# Substitutions in a minibinder designed against THEM4

The target is the acyl-coenzyme A thioesterase THEM4.

Target sequence: MKSLQDTYAPHTRCFGCGPSNEKGLRIKSFPEGDGCIAEFRPEPHHEAFPGVLNGGIIGALLDCHSNWTACWALMRASGADKPPVTVTADFHVFLKRPTPLDTVLKIRGKVLEQKQDRCVIESTIEANDKITATCTGTFIAVKEGHPAYHRW

Starting binder sequence: SNSSEEMLQEWMTEYLEMMIEAAQRVLRLLQNGDNTEETQKKFKLLARIFDGFKGMYPFLKPFFTEENIALYYELESLVNQAKREYARLQ

Here is the predicted structure of the unmutated complex.
Amino acid sequence: MKSLQDTYAPHTRCFGCGPSNEKGLRIKSFPEGDGCIAEFRPEPHHEAFPGVLNGGIIGALLDCHSNWTACWALMRASGADKPPVTVTADFHVFLKRPTPLDTVLKIRGKVLEQKQDRCVIESTIEANDKITATCTGTFIAVKEGHPAYHRW
Amino acid sequence: SNSSEEMLQEWMTEYLEMMIEAAQRVLRLLQNGDNTEETQKKFKLLARIFDGFKGMYPFLKPFFTEENIALYYELESLVNQAKREYARLQ
Repeated sequence: MKSLQDTYAPHTRCFGCGPSNEKGLRIKSFPEGDGCIAEFRPEPHHEAFPGVLNGGIIGALLDCHSNWTACWALMRASGADKPPVTVTADFHVFLKRPTPLDTVLKIRGKVLEQKQDRCVIESTIEANDKITATCTGTFIAVKEGHPAYHRW
Repeated sequence: SNSSEEMLQEWMTEYLEMMIEAAQRVLRLLQNGDNTEETQKKFKLLARIFDGFKGMYPFLKPFFTEENIALYYELESLVNQAKREYARLQ
């Protein structure tokens, strides 16, 4: 099964999730129920405090995964054969516990609120069966004429 | 938390417990004789992380609770045990 990014945006170079960015994080998001899941293995150079994943990296993971959760949900609701391009209007990250550098992280996104052209997404990072960070963000489908309209 | 100091001390407790759990996992592998490349990588990462943290400890200690201090020495003991077991397997 291919990730949403590999399926719909294989040529993008987003730092967080662009499949074609060899220096990016390249997260892969997959449908899970009404939301999405990804896994991410931190690398040694992602460190902040010794053994702790950098908060900015956490932000990139949650922003990109939430965005794909949103555009996936909008695609499903519209019945389209590909997701609309969505852009982040806002996202708010809470760093609840240290996120360890030495284990695979599970990243989950779910829809809290959905309208025709936008979603509010809640997402989490889980390590060793504990949620270490959360995010709530608003993601908006762009319309024809917007510079990002053809980004996927 | 009720105060910024308490929040930082709680964070440090979570951090030390996280590190202790990681050290216990590595130590268990080594005590069972596991000397695979994967286990060696886990050990080397644990040792490097602890060395970094140990260098910070003199500057952090004035802000530690008694529990934080006890956890630090528990962590140090586990890492030292892991180092000995790793050396034994080489």

All structures and outcomes below are predictions from a structural model, plausible but not verified by experiment.

## Step 1: W11I and I49T

In the starting design, the first incumbent, W11 of helix 1 rests against target F49, V52 and P98, while I49 of helix 2 touches target P50 and G51. Substituting isoleucine and threonine, respectively, reduces predicted binding.

Binder T49 keeps the same partners, but I11 finds no stable contact, and binder E14 loses its packing against target P98. Isoleucine probably cannot span the nonpolar patch that the broad indole ring covers, although the more polar threonine may share the cost. Neither substitution is kept.

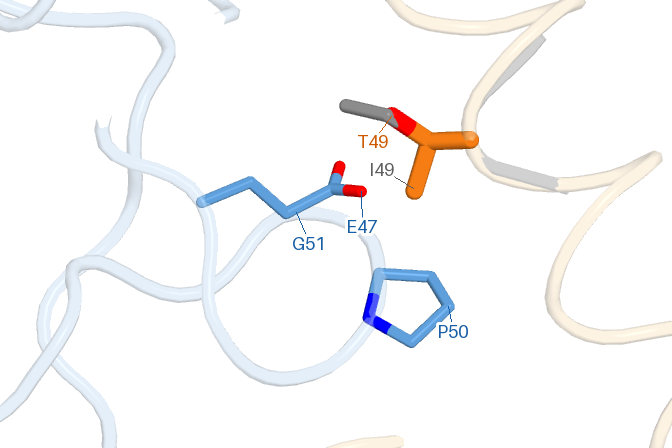
I49T near target E47, P50 and G51, with the old side chain in gray, the new one in orange and target residues in blue. Dashes in these pictures mark polar contacts in a single prediction; the text goes by what most predictions agree on, which may be fewer bonds.

## Step 2: I49Y

Binder I49, which lies against the target loop at P50 and G51, now becomes tyrosine. Predicted binding is reduced, and the incumbent stands.

The tyrosine retains those contacts and reaches target L101, but binder L45, a helical turn away, no longer touches target D102. The larger ring may disturb the local fit enough to outweigh the added contact.

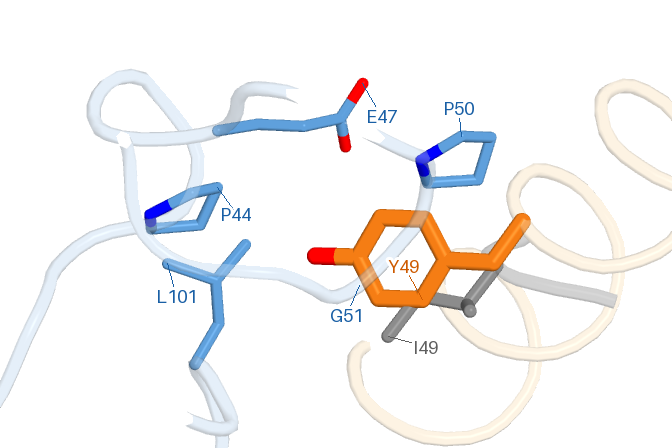
I49Y with target P44, E47, P50, G51 and L101.

## Step 3: L60M

Methionine replaces L60 of helix 2, which only grazes target F49. The model predicts reduced binding, so leucine stays.

M60 does settle against target F49, while binder E14 loses its packing on target P98. A closer approach here may shift the binder at the expense of helix 1, though the contacts do not establish this.

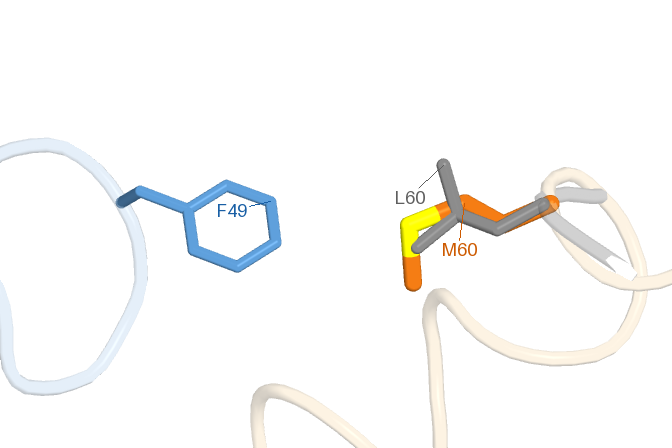
L60M beside target F49.

## Step 4: Y15M and M56E

Binder Y15, in helix 1, packs against target F49 and V52 and hydrogen-bonds to the backbone of target P50. Binder M56, in helix 2, covers target F49 and P50. With methionine at 15 and glutamate at 56, predicted binding is sharply reduced, and the pair is discarded.

The model cannot place this binder with confidence. Methionine lacks the tyrosine's ring and hydroxyl, and glutamate brings a charge to a nonpolar surface; either could explain the loss.

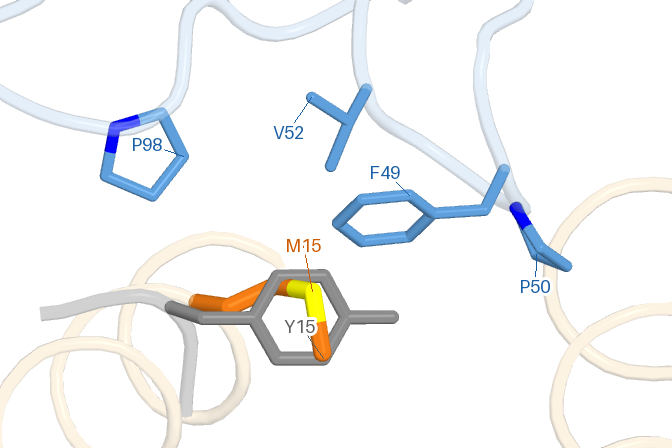
Y15M with target F49, P50, V52 and P98.

## Step 5: M18Y

M18 of helix 1, which lies across target P98 and P100, is exchanged for tyrosine. The result is reduced predicted binding, and the incumbent is retained.

Y18 keeps target P100 and hydrogen-bonds to target D102, and binder W11 gains contact with target R97. However, position 18 leaves target P98, and D102 loses both its salt bridge with binder R25 and its packing with binder L45. The rigid ring seems to displace more useful interactions than it supplies.

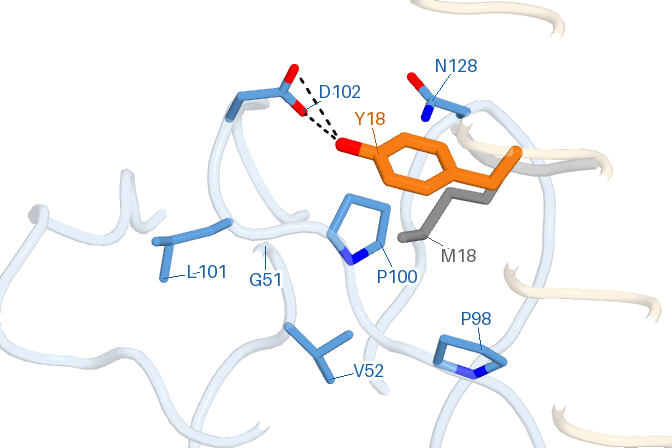
M18Y among target residues including P98, P100 and D102.

## Step 6: W11V and I49V

Valine replaces both binder W11, which contacts target F49, V52 and P98, and binder I49, which contacts target P50 and G51. Predicted binding is greatly reduced, and both original residues stay.

Binder V49 still meets its partners, whereas V11 has no lasting contact with the target. As in step 1, this suggests that position 11 needs a large side chain, but the paired substitutions prevent a firm attribution.

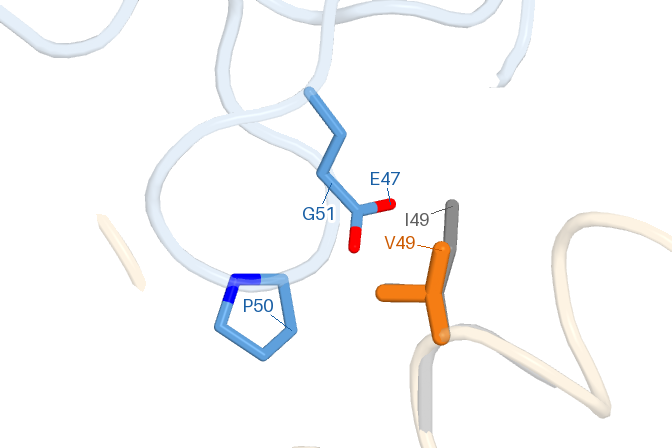
I49V near target E47, P50 and G51.

## Step 7: Y15V and M18V

Two neighbors on helix 1 become valine: Y15, which engages target F49, P50 and V52, and M18, which touches target P98 and P100. A large reduction in predicted binding follows, leaving the incumbent in place.

No reliable arrangement of the complex emerges. Valine is short, cannot replace the tyrosine's hydrogen bond and is a relatively poor helix former, so both reach and helix stability may suffer.

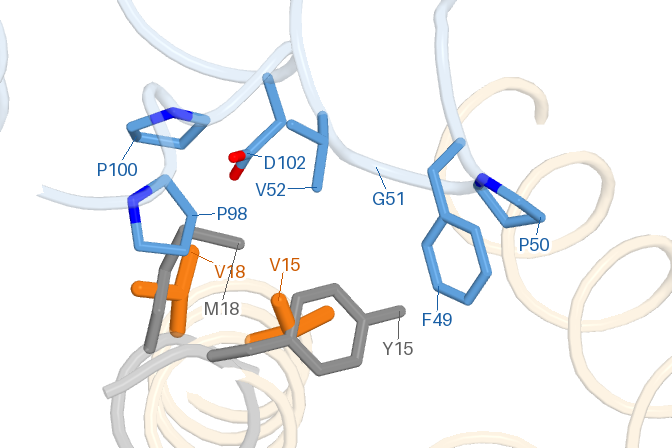
Y15V and M18V with target F49, P50, G51, V52, P98, P100 and D102.

## Step 8: L45F and R48H

On helix 2, L45 touches target D102 and R48 forms a salt bridge with target E47. Changing them to phenylalanine and histidine reduces predicted binding, so neither is adopted.

F45 keeps target D102 and adds L101, but H48 has no persistent partner. Histidine is shorter than arginine and mostly uncharged at neutral pH, and the extra packing plausibly fails to offset the missing salt bridge.

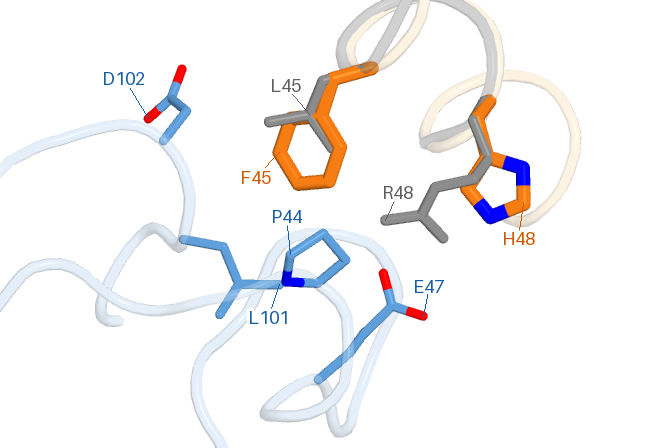
L45F and R48H with target P44, E47, L101 and D102.

## Step 9: R48N and L60I

Asparagine replaces binder R48, the partner of target E47, and isoleucine replaces binder L60, at the edge of target F49. Predicted binding is markedly reduced, and the incumbent is unaltered.

The binder's placement becomes uncertain. Neutral asparagine cannot form the salt bridge, which fits step 8, although branching near the backbone in I60 could also disturb helix 2.

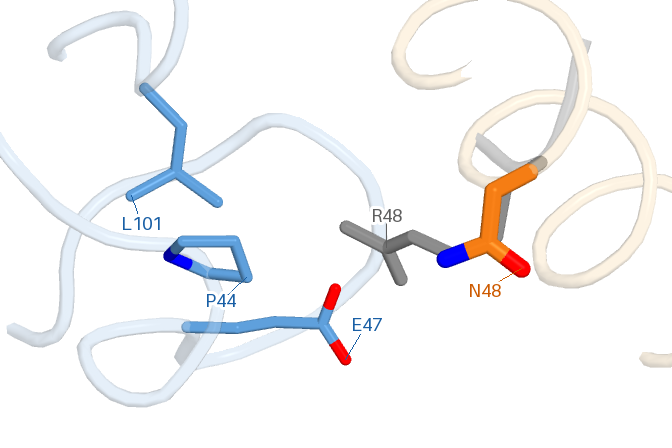
R48N near target P44, E47 and L101.

## Step 10: E76K

This substitution reverses the charge of E76, a helix 3 residue with no sustained target contact. Predicted binding is essentially unchanged, and the incumbent keeps its glutamate.

K76 also stays clear of the target, so the charge here is probably too remote to matter.

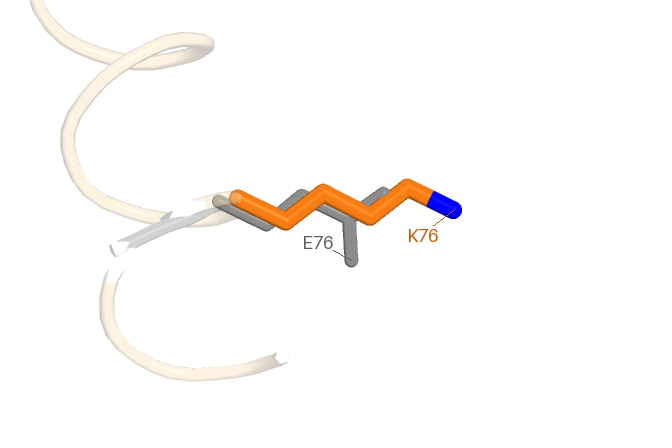
E76K, with no target residue close enough to be drawn.

## Step 11: G52V

G52 of helix 2, which only brushes target P50, becomes valine. Predicted binding is improved, and this design becomes the incumbent.

The binder's new V52 packs against the ring of target P50. It likely fills space that glycine leaves empty, and no loss of contact appears elsewhere. Removing a flexible glycine may also steady the helix.

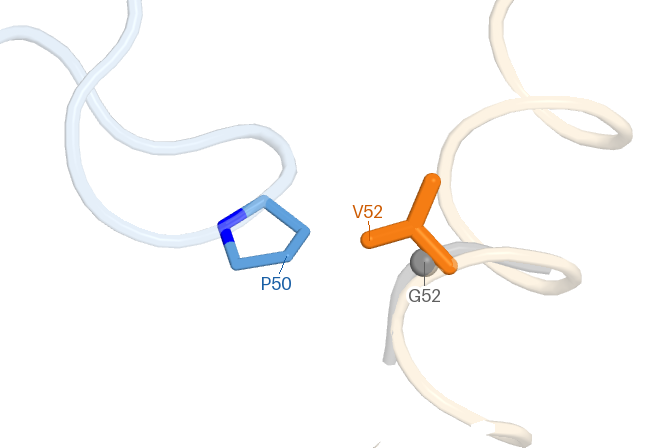
Binder G52V beside target P50.

## Step 12: Y15L and R48V

In the new incumbent, leucine replaces Y15, with its packing on target F49 and V52 and its hydrogen bond to target P50. Valine replaces R48, which pairs with target E47. The prediction is for strongly reduced binding, and neither substitution survives.

The model finds no dependable binding geometry. Both side chains remain able to make nonpolar contacts, but the hydrogen bond and salt bridge are impossible, suggesting that hydrophobicity alone does not suffice at one or both sites.

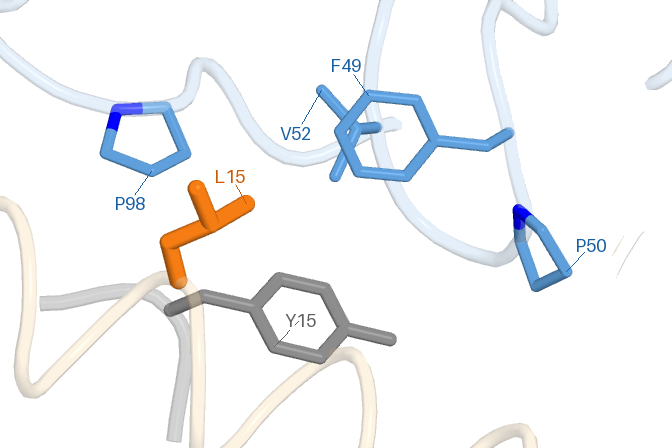
Y15L with target F49, P50, V52 and P98.

## Step 13: E14R and F53Y

E14 of helix 1 packs against target R97 and P98 and forms a salt bridge with R97. F53 of helix 2 contacts target F49. With arginine at 14 and tyrosine at 53, predicted binding is severely reduced, so the incumbent remains.

The complex is too uncertain for contacts to be assigned. Arginine would be expected to repel target R97, and the tyrosine hydroxyl may be awkward in a nonpolar environment; their effects cannot be separated.

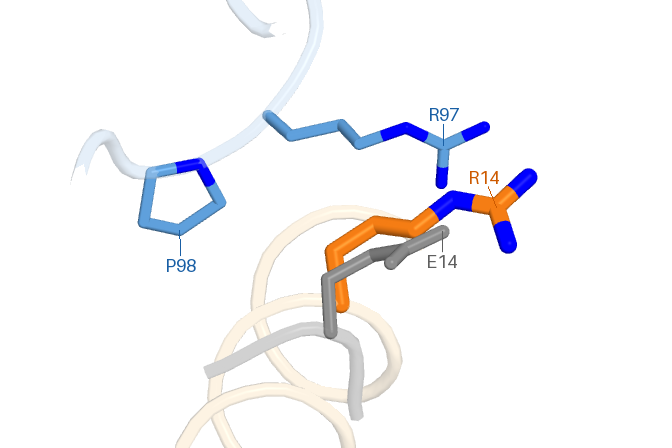
E14R near target R97 and P98.

## Step 14: E14N and L60V

Binder E14, the partner of target R97 and P98, becomes asparagine, while binder L60, marginally in contact with target F49, becomes valine. Together they reduce predicted binding and are dropped.

N14 preserves the packing but not the salt bridge, V60 has no regular target contact, and binder W11 loses target V52. Removing the negative charge near target R97 may contribute, as may a looser fit around the shortened residue 60.

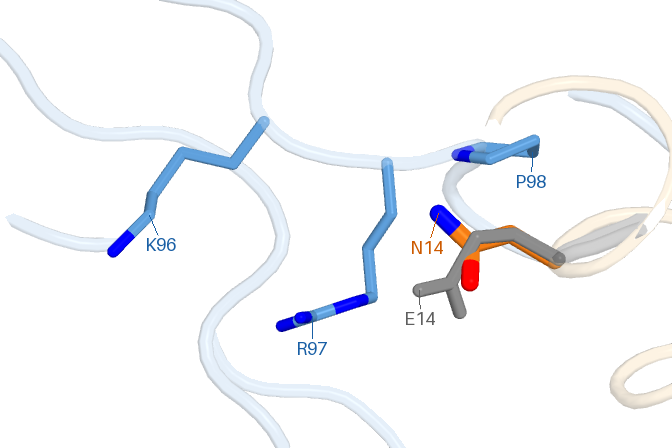
E14N with target K96, R97 and P98.

## Step 15: M19R and Y73E

Neither M19 of helix 1 nor Y73 of helix 3 makes steady contact with the target. Replacing them with arginine and glutamate yields improved predicted binding, and both enter the incumbent.

R19 forms a salt bridge with target D102, while E73 remains off the interface. Binder R25 gives up its own bridge to D102, and binder M18 loses target P98. Position 19 may be a better place from which to reach the aspartate, but an indirect effect of Y73E cannot be excluded.

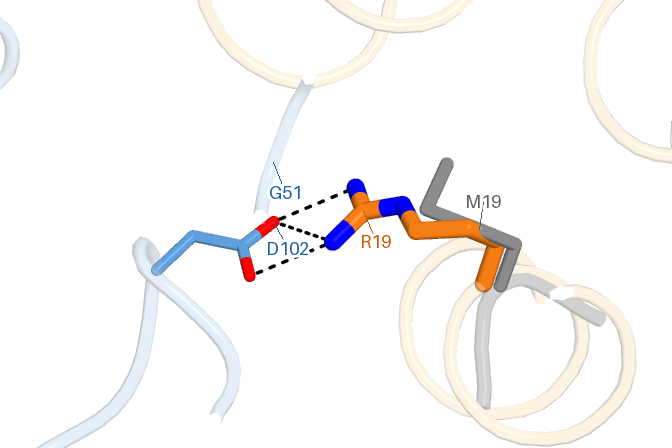
M19R near target G51 and D102.

## Step 16: L8F and E14D

On helix 1, phenylalanine replaces L8, which has no stable target contact, and aspartate replaces E14, which packs against target R97 and P98 and pairs with the charge of R97. Predicted binding is improved, and both substitutions are carried forward.

F8 makes no steady target contact either, and D14 keeps the packing without the salt bridge. The contacts therefore do not explain the gain. Unlike arginine or asparagine, aspartate preserves a negative charge near target R97, which may matter even without direct pairing, but the benefit could equally come from L8F.

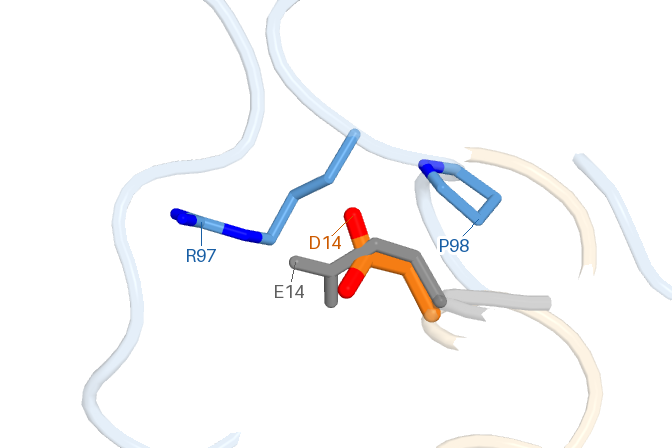
E14D near target R97 and P98.

## Final design

The best design carries L8F, E14D, M19R, G52V and Y73E. Its predicted binding is greatly improved over the starting design, and its interface is modelled with confidence.

Final binder sequence: SNSSEEMFQEWMTDYLEMRIEAAQRVLRLLQNGDNTEETQKKFKLLARIFDVFKGMYPFLKPFFTEENIALYEELESLVNQAKREYARLQ

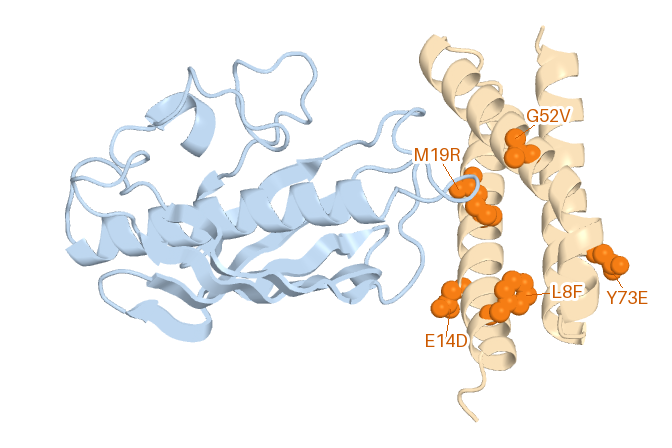
The final complex, with the target in pale blue, the binder in pale orange and side chains that differ from the start as orange spheres.

## What the predictions favor

The predictions favor nonpolar coverage of the target loops at F49–V52 and P98–P100. From helix 1, this means a large aromatic residue at 11, a flexible methionine at 18 and tyrosine at 15, whose hydroxyl can reach the backbone of target P50. From helix 2, binder I49, V52, F53 and M56 enclose target F49, P50 and G51, with valine preferred to glycine at binder position 52.

Around this core, the favored charges complement the target: arginine at binder 48 for target E47, arginine at binder 19 for target D102, and an acidic residue at binder 14 near target R97. Much of this evidence comes from paired substitutions, so individual contributions remain uncertain.

The predictions argue against shrinking binder W11 or Y15, removing the charge of binder R48, or bringing a positive charge toward target R97 or a negative one against target F49 and P50. Tyrosine at binder 18 or 49 and methionine at 60 are also disfavored: each adds a contact, but disrupts others and reduces predicted binding.